# Side-chain swaps in a nanobody against a phage connector protein

The target is the phage gp6-like head-tail connector protein from Bacillaceae.

Target sequence: MDTQEVKDILGITNSKHDFYIQTSIPLFIEFIQEYSNNTFTDENGNVVLKGGAKIALAKMIEYNMNKSGQSSRSFGEVSYSYDTDFPQSILKLLQPYLRIKV

Starting nanobody, numbered sequentially along its chain: EVQLVESGGGLVQPGRSLTLSCAASGFTVSTAVMTWYRQAPGKQRELVAFIYRGTSNEADSVKGRFTISRDNAKNSIYLQMNSLRPEDTALYYCAALIIGRYIGPSIKEYWGQGTQVTVSS

This is the structural model for those sequences.
Amino acid sequence: MDTQEVKDILGITNSKHDFYIQTSIPLFIEFIQEYSNNTFTDENGNVVLKGGAKIALAKMIEYNMNKSGQSSRSFGEVSYSYDTDFPQSILKLLQPYLRIKV
Amino acid sequence: EVQLVESGGGLVQPGRSLTLSCAASGFTVSTAVMTWYRQAPGKQRELVAFIYRGTSNEADSVKGRFTISRDNAKNSIYLQMNSLRPEDTALYYCAALIIGRYIGPSIKEYWGQGTQVTVSS
């Protein structure tokens, strides 16, 4: 999952947030792995998100780009946020991938 | 207590180099997403570079001129800034994003106070 795939899912055509998206991808992949107890690894050990998990990643990044009123170090109209209080509409996308923790 | 302390800023002429340092305490830099941000007067804060595990990158606006690096033994990150331009003038911040796992996963965000870089003749 790379920056362009996220932008395609979200319908983003400018480059204003490209580096934020790039930085956020590995962080929210780790969140998804921990939340679902699922490594999303293929036979070669590569992390490969599928279907709804790809969409969830993109929406998690969008959620944080669009979040307003955050009191952290905000400078103008762009908020730098990494909040994990995601709505159920996003978390439900991970339901098919949840694994039982042993 | 998590602390991030930036250093190495100053006044330099265009075309010169600087190395910024960020010393971390209260966590291990190798386990965090470590970043450099900058903010010029009247502009939005800009993400400049990140390093996480075996991956690092720099923003297109500084690619080829700035390089992020990490020294795990010193629990520090660095920003090597070469071929400095007047538009690189900004307050540079070190930040850490740490995955917390108490009552499920969360992301904690920590910032330094910043170090000023001024590029002028």
């Amino acid at each position: 999952m790379d920056t362009q795939e996220v932008k395609d899912i979200l319908g983003i055509t400018n480059s204003k947030h490209d580096f934020y998206i790039q930085t956020s991808i590995p962080l929210f992949i780790e969140f998804i792995q921990e939340y679902s107890n699922n490594t999303f690894t293929d036979e070669n050990g590569n992390v490969v998100l599928k279907g709804g998990a790809k969409i969830a990643l993109a929406k998690m990044i969008e959620y944080n780009m669009n979040k307003s009123g955050q009191s952290s170090r905000s400078f103008g109209e762009v908020s730098y946020s990494y909040d994990t209080d995601f709505p159920q509409s996003i978390l439900k996308l991970l339901q098919p991938y949840l694994r039982i923790k042993v | 207590e998590v602390q991030l302390v930036e250093s190495g800023g100053g006044l330099v002429q265009p075309g010169r180099s600087l190395t910024l340092s960020c010393a971390a305490s209260g966590f291990t830099v190798s386990t965090a997403v470590m970043t450099w941000y900058r903010q010029a007067p009247g502009k939005q804060r800009e993400l400049v570079a990140f390093i996480y595990r075996g991956t690092s990158n720099e923003a297109d606006s500084v690619k080829g001129r700035f390089t992020i690096s990490r020294d795990n033994a010193k629990n520090s990150i660095y920003l090597q800034m070469n071929s400095l331009r007047p538009e690189d003038t900004a307050l540079y911040y070190c930040a850490a994003l740490i995955i917390g796992r108490y009552i499920g996963p969360s992301i904690k965000e920590y910032w330094g106070q910043g170090t000023q870089v001024t590029v002028s003749s």

All structures and binding effects here are computed, not measured.

## 1. p.Phe50Tyr + p.Asn57His

The starting binder has no reliable pose, so these CDR2 residues have no assigned contacts. Do the swaps reduce affinity?

Prediction: Yes, affinity seems to decrease. The pose remains uncertain and offers no explanation.

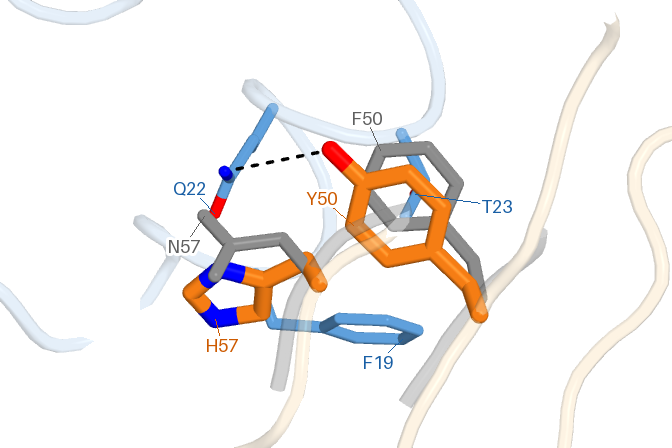
p.Phe50Tyr + p.Asn57His near target Phe19, Gln22 and Thr23, with old side chains gray, new ones orange and target residues blue. Here and below, any dashes link polar atoms that lie close in one sampled model; only those that persist from model to model count as bonds in the text.

## 2. p.Pro105Asn

The contacts of binder Pro105, in CDR3, are likewise unknown. Would asparagine make the nanobody bind any differently?

Prediction: Yes, more weakly, again without a dependable pose to explain it. The starting sequence remains the working design.

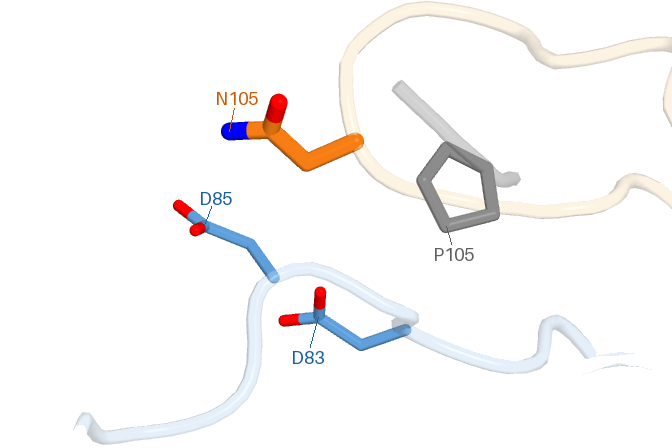
p.Pro105Asn near target Asp83 and Asp85, with the old binder overlaid on the new pose.

## 3. p.Leu97Tyr

Binder Leu97, also in CDR3, has no known partners. Would you keep this mutant or drop it?

Prediction: Keep it; computed binding improves. A credible pose emerges, with Tyr97 against target Leu27 and Tyr82. Its ring probably spans this hydrophobic patch better than leucine.

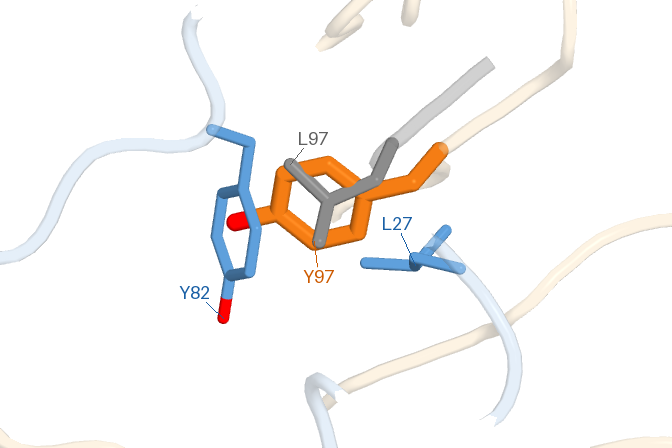
p.Leu97Tyr with target Leu27 and Tyr82.

## 4. p.Glu58Lys

In CDR2, Glu58 only grazes target Phe19. Does reversing its charge reduce affinity?

Prediction: No, affinity seems steady. Lysine makes the same glancing contact, suggesting that charge matters little here. The working design retains Glu58.

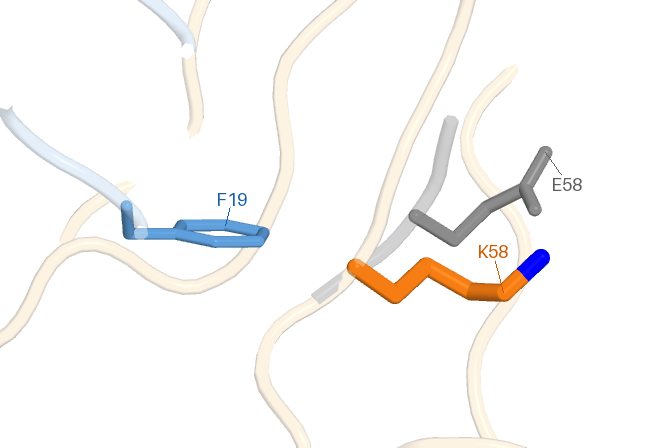
p.Glu58Lys beside target Phe19.

## 5. p.Arg53Phe + p.Pro105Asp + p.Ile107Trp

CDR2's Arg53 brushes target Glu30. In CDR3, Pro105 rests on target Phe31, Glu34 and Tyr35, and Ile107 on target Leu27, Phe28, Tyr82 and Thr84. Would this mutant bind differently from the working design?

Prediction: Yes, far more weakly, with no reliable pose. Aspartate may repel target Glu34 and tryptophan may be too bulky, but neither is tested alone.

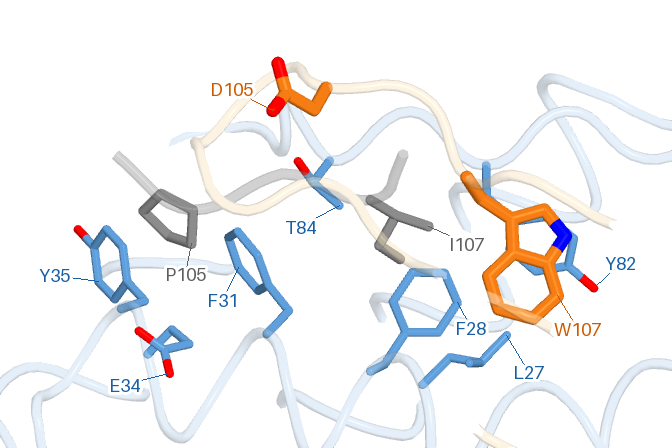
p.Pro105Asp + p.Ile107Trp with target Leu27, Phe31, Glu34 and Tyr82.

## 6. p.Val33Leu + p.Arg53Lys

CDR1's Val33 touches target Leu27, while Arg53 scarcely reaches target Glu30. Would you keep or drop this pair?

Prediction: Keep it; modelled binding improves greatly. Leu33 reaches target Thr23 as well as Leu27, and Lys53 forms a salt bridge with target Glu30. Either the added packing or the charge pairing could be responsible. As the pose shifts, binder Leu47 gains target Tyr20, and Ile107 trades target Tyr82 for Phe31.

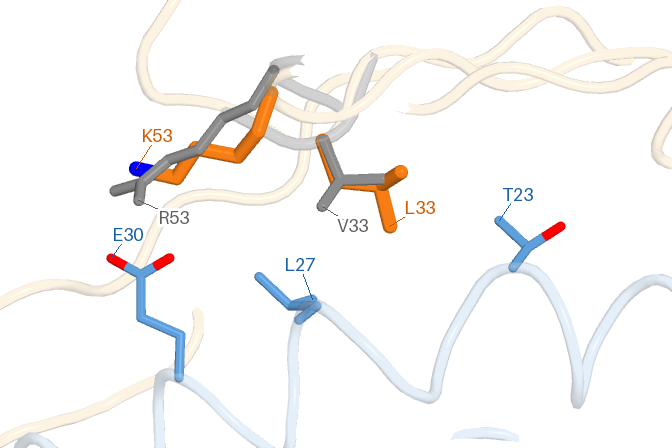
p.Val33Leu + p.Arg53Lys with target Thr23, Leu27 and Glu30, overlaid in the new pose.

## 7. p.Ala59Phe + p.Glu109Val

CDR2's Ala59 contacts target Phe19. CDR3's Glu109 lies against target Tyr82, their backbones hydrogen-bonded. Do these swaps lower affinity?

Prediction: Yes, affinity seems to fall. Phe59 still meets target Phe19, but Val109 has no stable partner, and binder Leu47 and Ile107 lose their newly gained contacts. Either side chain may push the binder into a poorer fit.

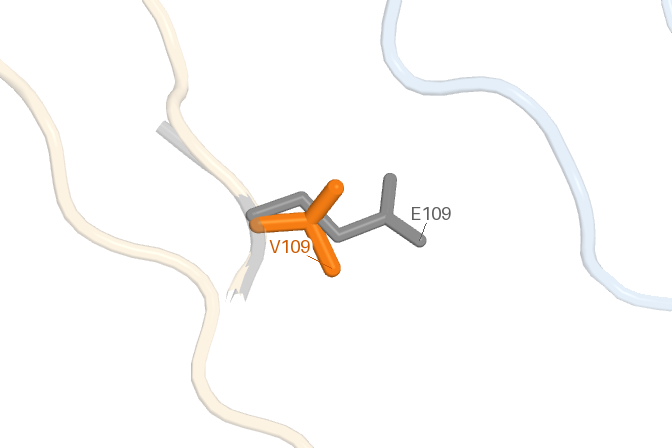
p.Glu109Val, overlaid in the new pose, with no target residue close enough to draw.

## 8. p.Asn57Phe + p.Ile107Tyr

Binder Asn57 leans on target Phe19. Ile107 nestles among target Leu27, Phe28, Phe31 and Phe86, with a backbone hydrogen bond to Thr84. Would aromatic replacements change binding?

Prediction: Yes, it becomes much weaker, and the pose is uncertain. Tyrosine may not fit where isoleucine sits, though Phe57 could contribute.

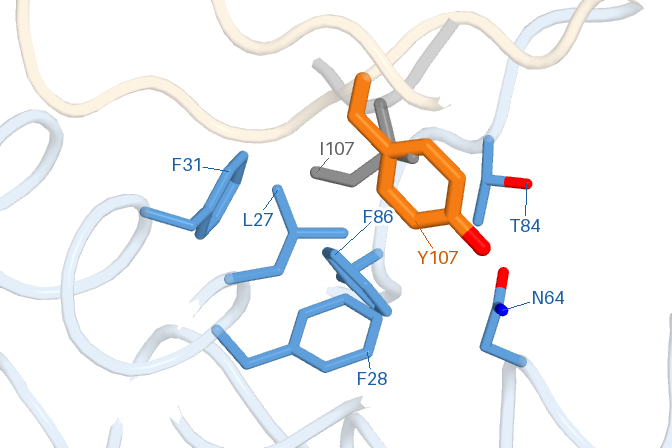
p.Ile107Tyr laid onto the earlier pose, near target Leu27, Phe28, Phe31 and Phe86.

## 9. p.Phe50Val + p.Ile107Gln

Binder Phe50 covers target Phe19, Gln22 and Thr23, and Ile107 occupies the hydrophobic patch around target Phe28. Is this mutant one to keep or drop?

Prediction: Drop it; computed binding suffers badly, and no trustworthy pose remains. Shrinking one side chain and making the other polar plausibly weakens packing at both sites.

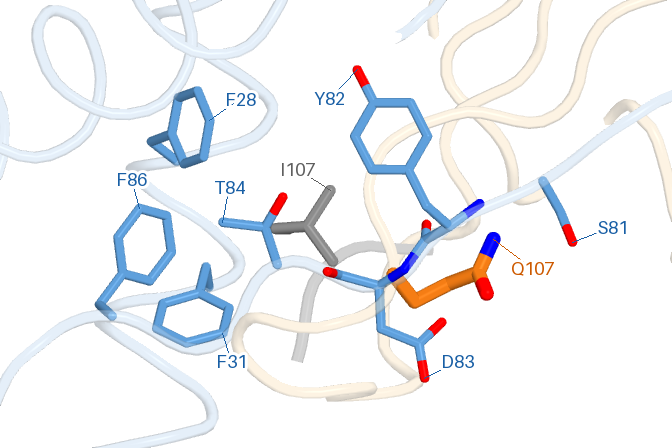
p.Ile107Gln laid onto the earlier pose, near target Phe28, Phe31, Tyr82 and Phe86.

## 10. p.Tyr52Gly + p.Glu58Met + p.Ile107Met

CDR2's Tyr52 lies on target Pro26 and Leu27 and hydrogen-bonds to Glu30. Binder Glu58 skims target Phe19, and Ile107 fills its hydrophobic patch. Do the swaps reduce affinity?

Prediction: Yes, affinity seems to drop sharply. In a shifted pose, Gly52 has no steady contact, Met58 stays peripheral, and Met107 touches target Leu27, Tyr82 and Thr84 but misses the phenylalanines. Lost packing is the likely cost.

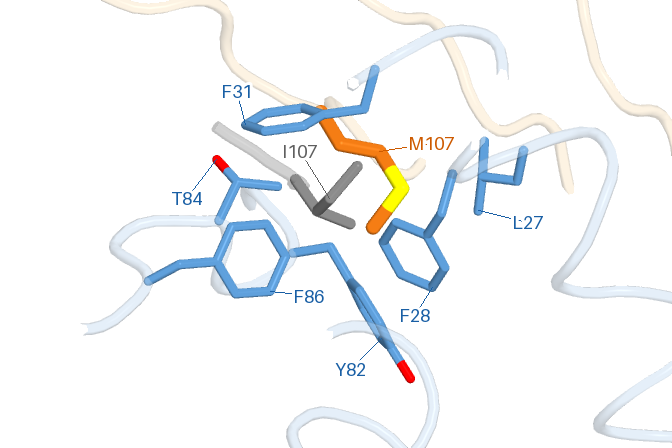
p.Ile107Met with target Leu27, Phe28, Phe31 and Tyr82.

## 11. p.Pro105Leu + p.Ile107Asn

Binder Pro105 sits on target Phe31, Glu34 and Tyr35, sharing Phe31 with binder Ile107. Would this mutant bind any differently?

Prediction: Yes, far more weakly. The pose moves, and packing gives way to hydrogen bonds: Leu105 to target Thr84, and Asn107 to target Tyr82 and Asp83. These probably cannot replace the buried hydrophobic surface.

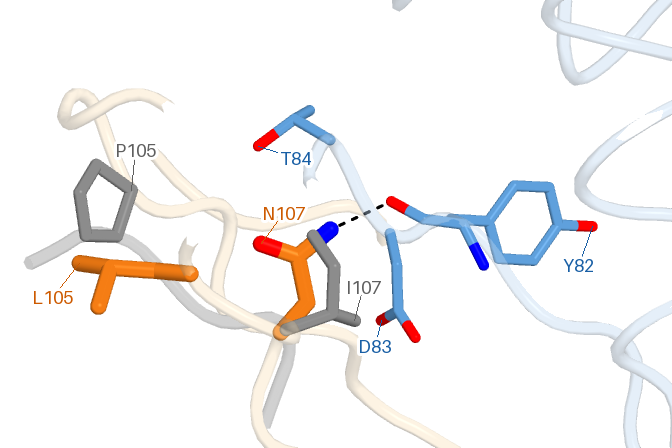
p.Pro105Leu + p.Ile107Asn with target Tyr82, Asp83 and Thr84, overlaid in the new pose.

## 12. p.Asn57Asp

Binder Asn57 rests against target Phe19. Would you keep or drop an aspartate here?

Prediction: Drop it; modelled binding suffers. Asp57 hydrogen-bonds to target Gln22 but leaves Phe19. A charged group probably suits that aromatic surface less well than a neutral amide.

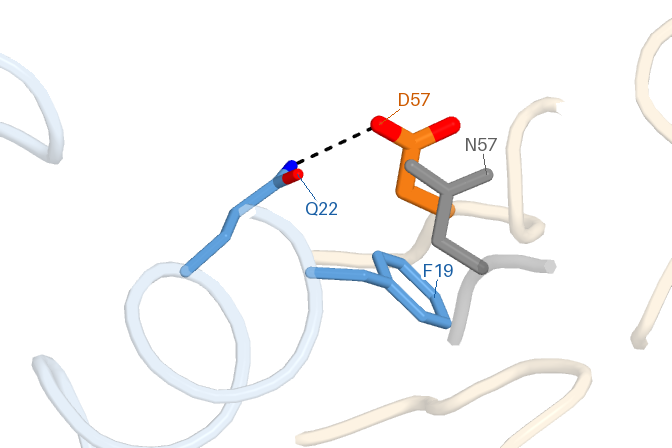
p.Asn57Asp with target Phe19 and Gln22.

## 13. p.Pro105Tyr + p.Glu109Met

Binder Pro105 contacts target Phe31, Glu34 and Tyr35, while Glu109 pairs backbones with target Tyr82. Do these swaps weaken affinity?

Prediction: Yes, affinity seems to decrease. Both new residues preserve the packing partners, but Met109 loses the backbone hydrogen bond. The contacts do not settle whether that loss or the bulk of Tyr105 matters.

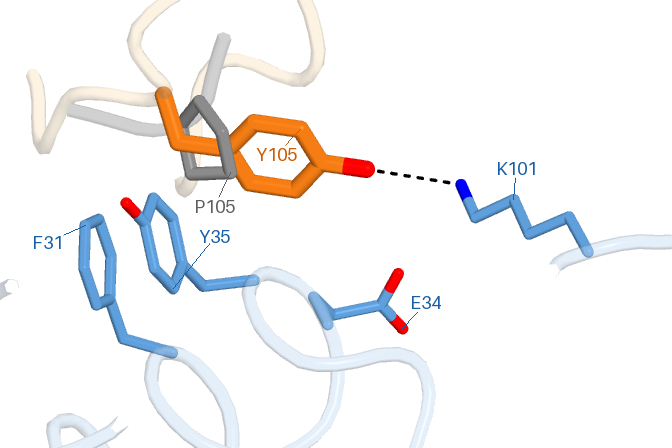
p.Pro105Tyr with target Phe31, Glu34, Tyr35 and Lys101.

## 14. p.Pro105Leu + p.Lys108Arg + p.Glu109Gly

Binder Pro105 and Glu109 start with those same contacts, and CDR3's Lys108 forms a salt bridge with target Asp83. Would this mutant bind differently from the working design?

Prediction: Yes, more strongly, and it becomes the working design. Leu105 keeps proline's partners, while Arg108 and Gly109 give up the salt bridge and backbone bond and merely skim the target.

The pose shifts: binder Ile107 regains target Tyr82, binder Tyr97 leaves target Leu27, and binder Arg101 exchanges a salt bridge with target Glu30 for a hydrogen bond to the Glu34 backbone. CDR3 may settle better overall, but no single swap can be credited.

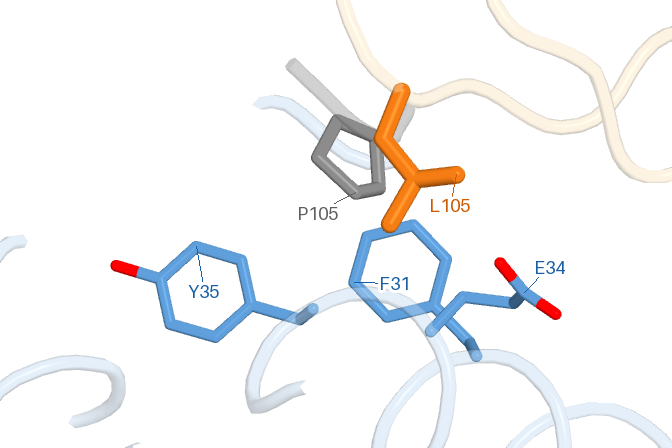
p.Pro105Leu with target Phe31, Glu34 and Tyr35.

## 15. p.Phe50Thr + p.Leu105Val + p.Ser106Gln

Binder Phe50 spans target Phe19, Gln22 and Thr23. Leu105 covers target Phe31, Glu34 and Tyr35, and Ser106 grazes target Phe31 and Thr84. Would you keep this mutant or drop it?

Prediction: Drop it; computed binding suffers greatly. Val105 and Gln106 retain those partners in a shifted pose, but Thr50 reaches only target Thr23. Losing the ring is the likeliest cause.

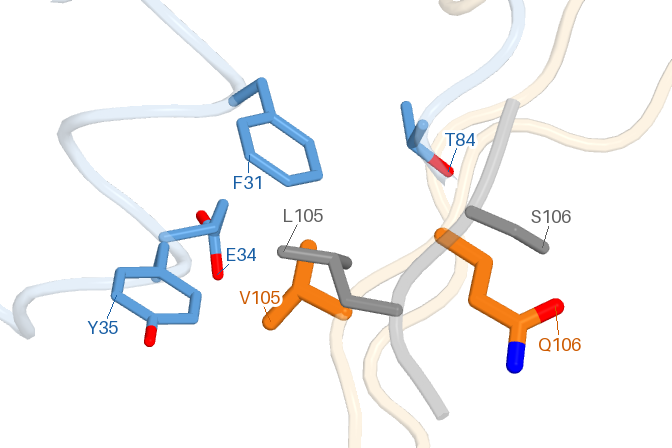
p.Leu105Val + p.Ser106Gln with target Phe31, Glu34, Tyr35 and Thr84.

## 16. p.Tyr52Asn + p.Asn57Asp + p.Tyr110Arg

Binder Tyr52 engages target Pro26, Leu27 and Glu30. Asn57 now touches target Phe19 and hydrogen-bonds to Gln22, while CDR3's Tyr110 brushes target Glu77. Do the swaps reduce affinity?

Prediction: Yes, affinity seems to fall steeply. The pose shifts and Arg110 finds no lasting partner. Asn52 and Asp57 preserve the hydrogen bonds but lose target Pro26, Leu27 and Phe19, suggesting that polar contacts alone are insufficient.

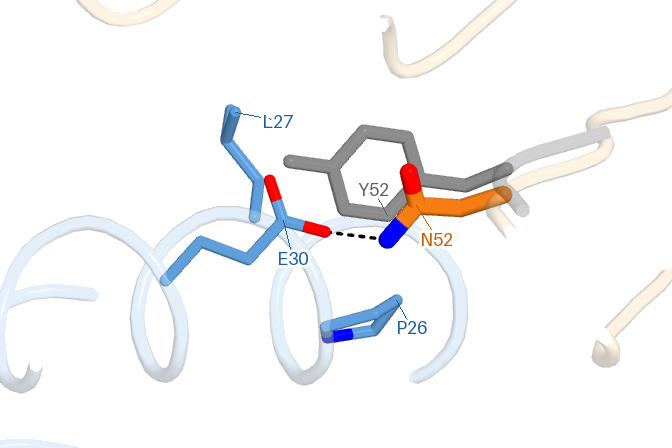
p.Tyr52Asn with target Pro26, Leu27 and Glu30.

## 17. p.Ile99Tyr + p.Ser106Leu + p.Ile107Thr

In CDR3, Ile99 lies on target Leu27, Glu30 and Phe31, Ser106 grazes target Phe31 and Thr84, and Ile107 fills the patch around target Phe28. Would this mutant bind any differently?

Prediction: Yes, much more weakly. In a changed pose, Tyr99 meets target Leu27 and Thr84, Leu106 meets target Asp83 and Asp85, and Thr107 hydrogen-bonds to target Tyr82 and Asp83. CDR3 probably pays for leaving target Phe28 and Phe31.

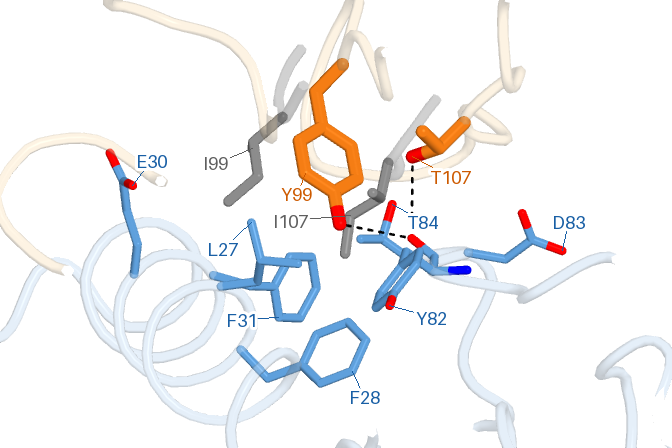
p.Ile99Tyr + p.Ile107Thr with target Leu27, Phe31, Tyr82 and Asp83.

## What this target wants

The best design, predicted to bind far better than the start, carries p.Val33Leu + p.Arg53Lys + p.Leu97Tyr + p.Pro105Leu + p.Lys108Arg + p.Glu109Gly.

Final sequence: EVQLVESGGGLVQPGRSLTLSCAASGFTVSTALMTWYRQAPGKQRELVAFIYKGTSNEADSVKGRFTISRDNAKNSIYLQMNSLRPEDTALYYCAAYIIGRYIGLSIRGYWGQGTQVTVSS

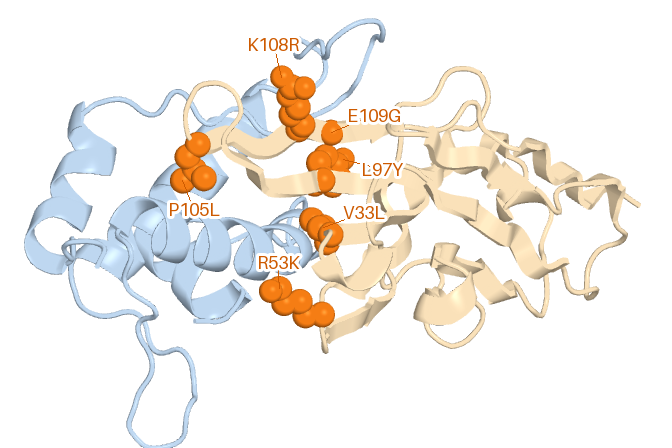
The final complex, with the target pale blue, the binder pale orange and changed side chains as orange spheres.

The predictions favor hydrophobic coverage of the target's helical face. Aliphatic binder residues Leu33, Ile99, Leu105 and Ile107 cover the region around target Leu27 and Phe31. Aromatic rings suit binder position 50 against target Phe19, position 52 against target Pro26, and position 97 against target Tyr82. From the framework, Leu47 also meets target Phe19, while Arg45 and Trp111 meet target Tyr80.

The favored polar contacts accompany this packing: binder Lys53 and Tyr52 engage target Glu30, and neutral Asn57 bonds to target Gln22.

The predictions argue against aspartate at binder position 57, small residues at 50 or 52, and trading packing for hydrogen bonds. They also favor leaving Ile107 alone: every mutant replacing it fares far worse, although each carries other swaps too.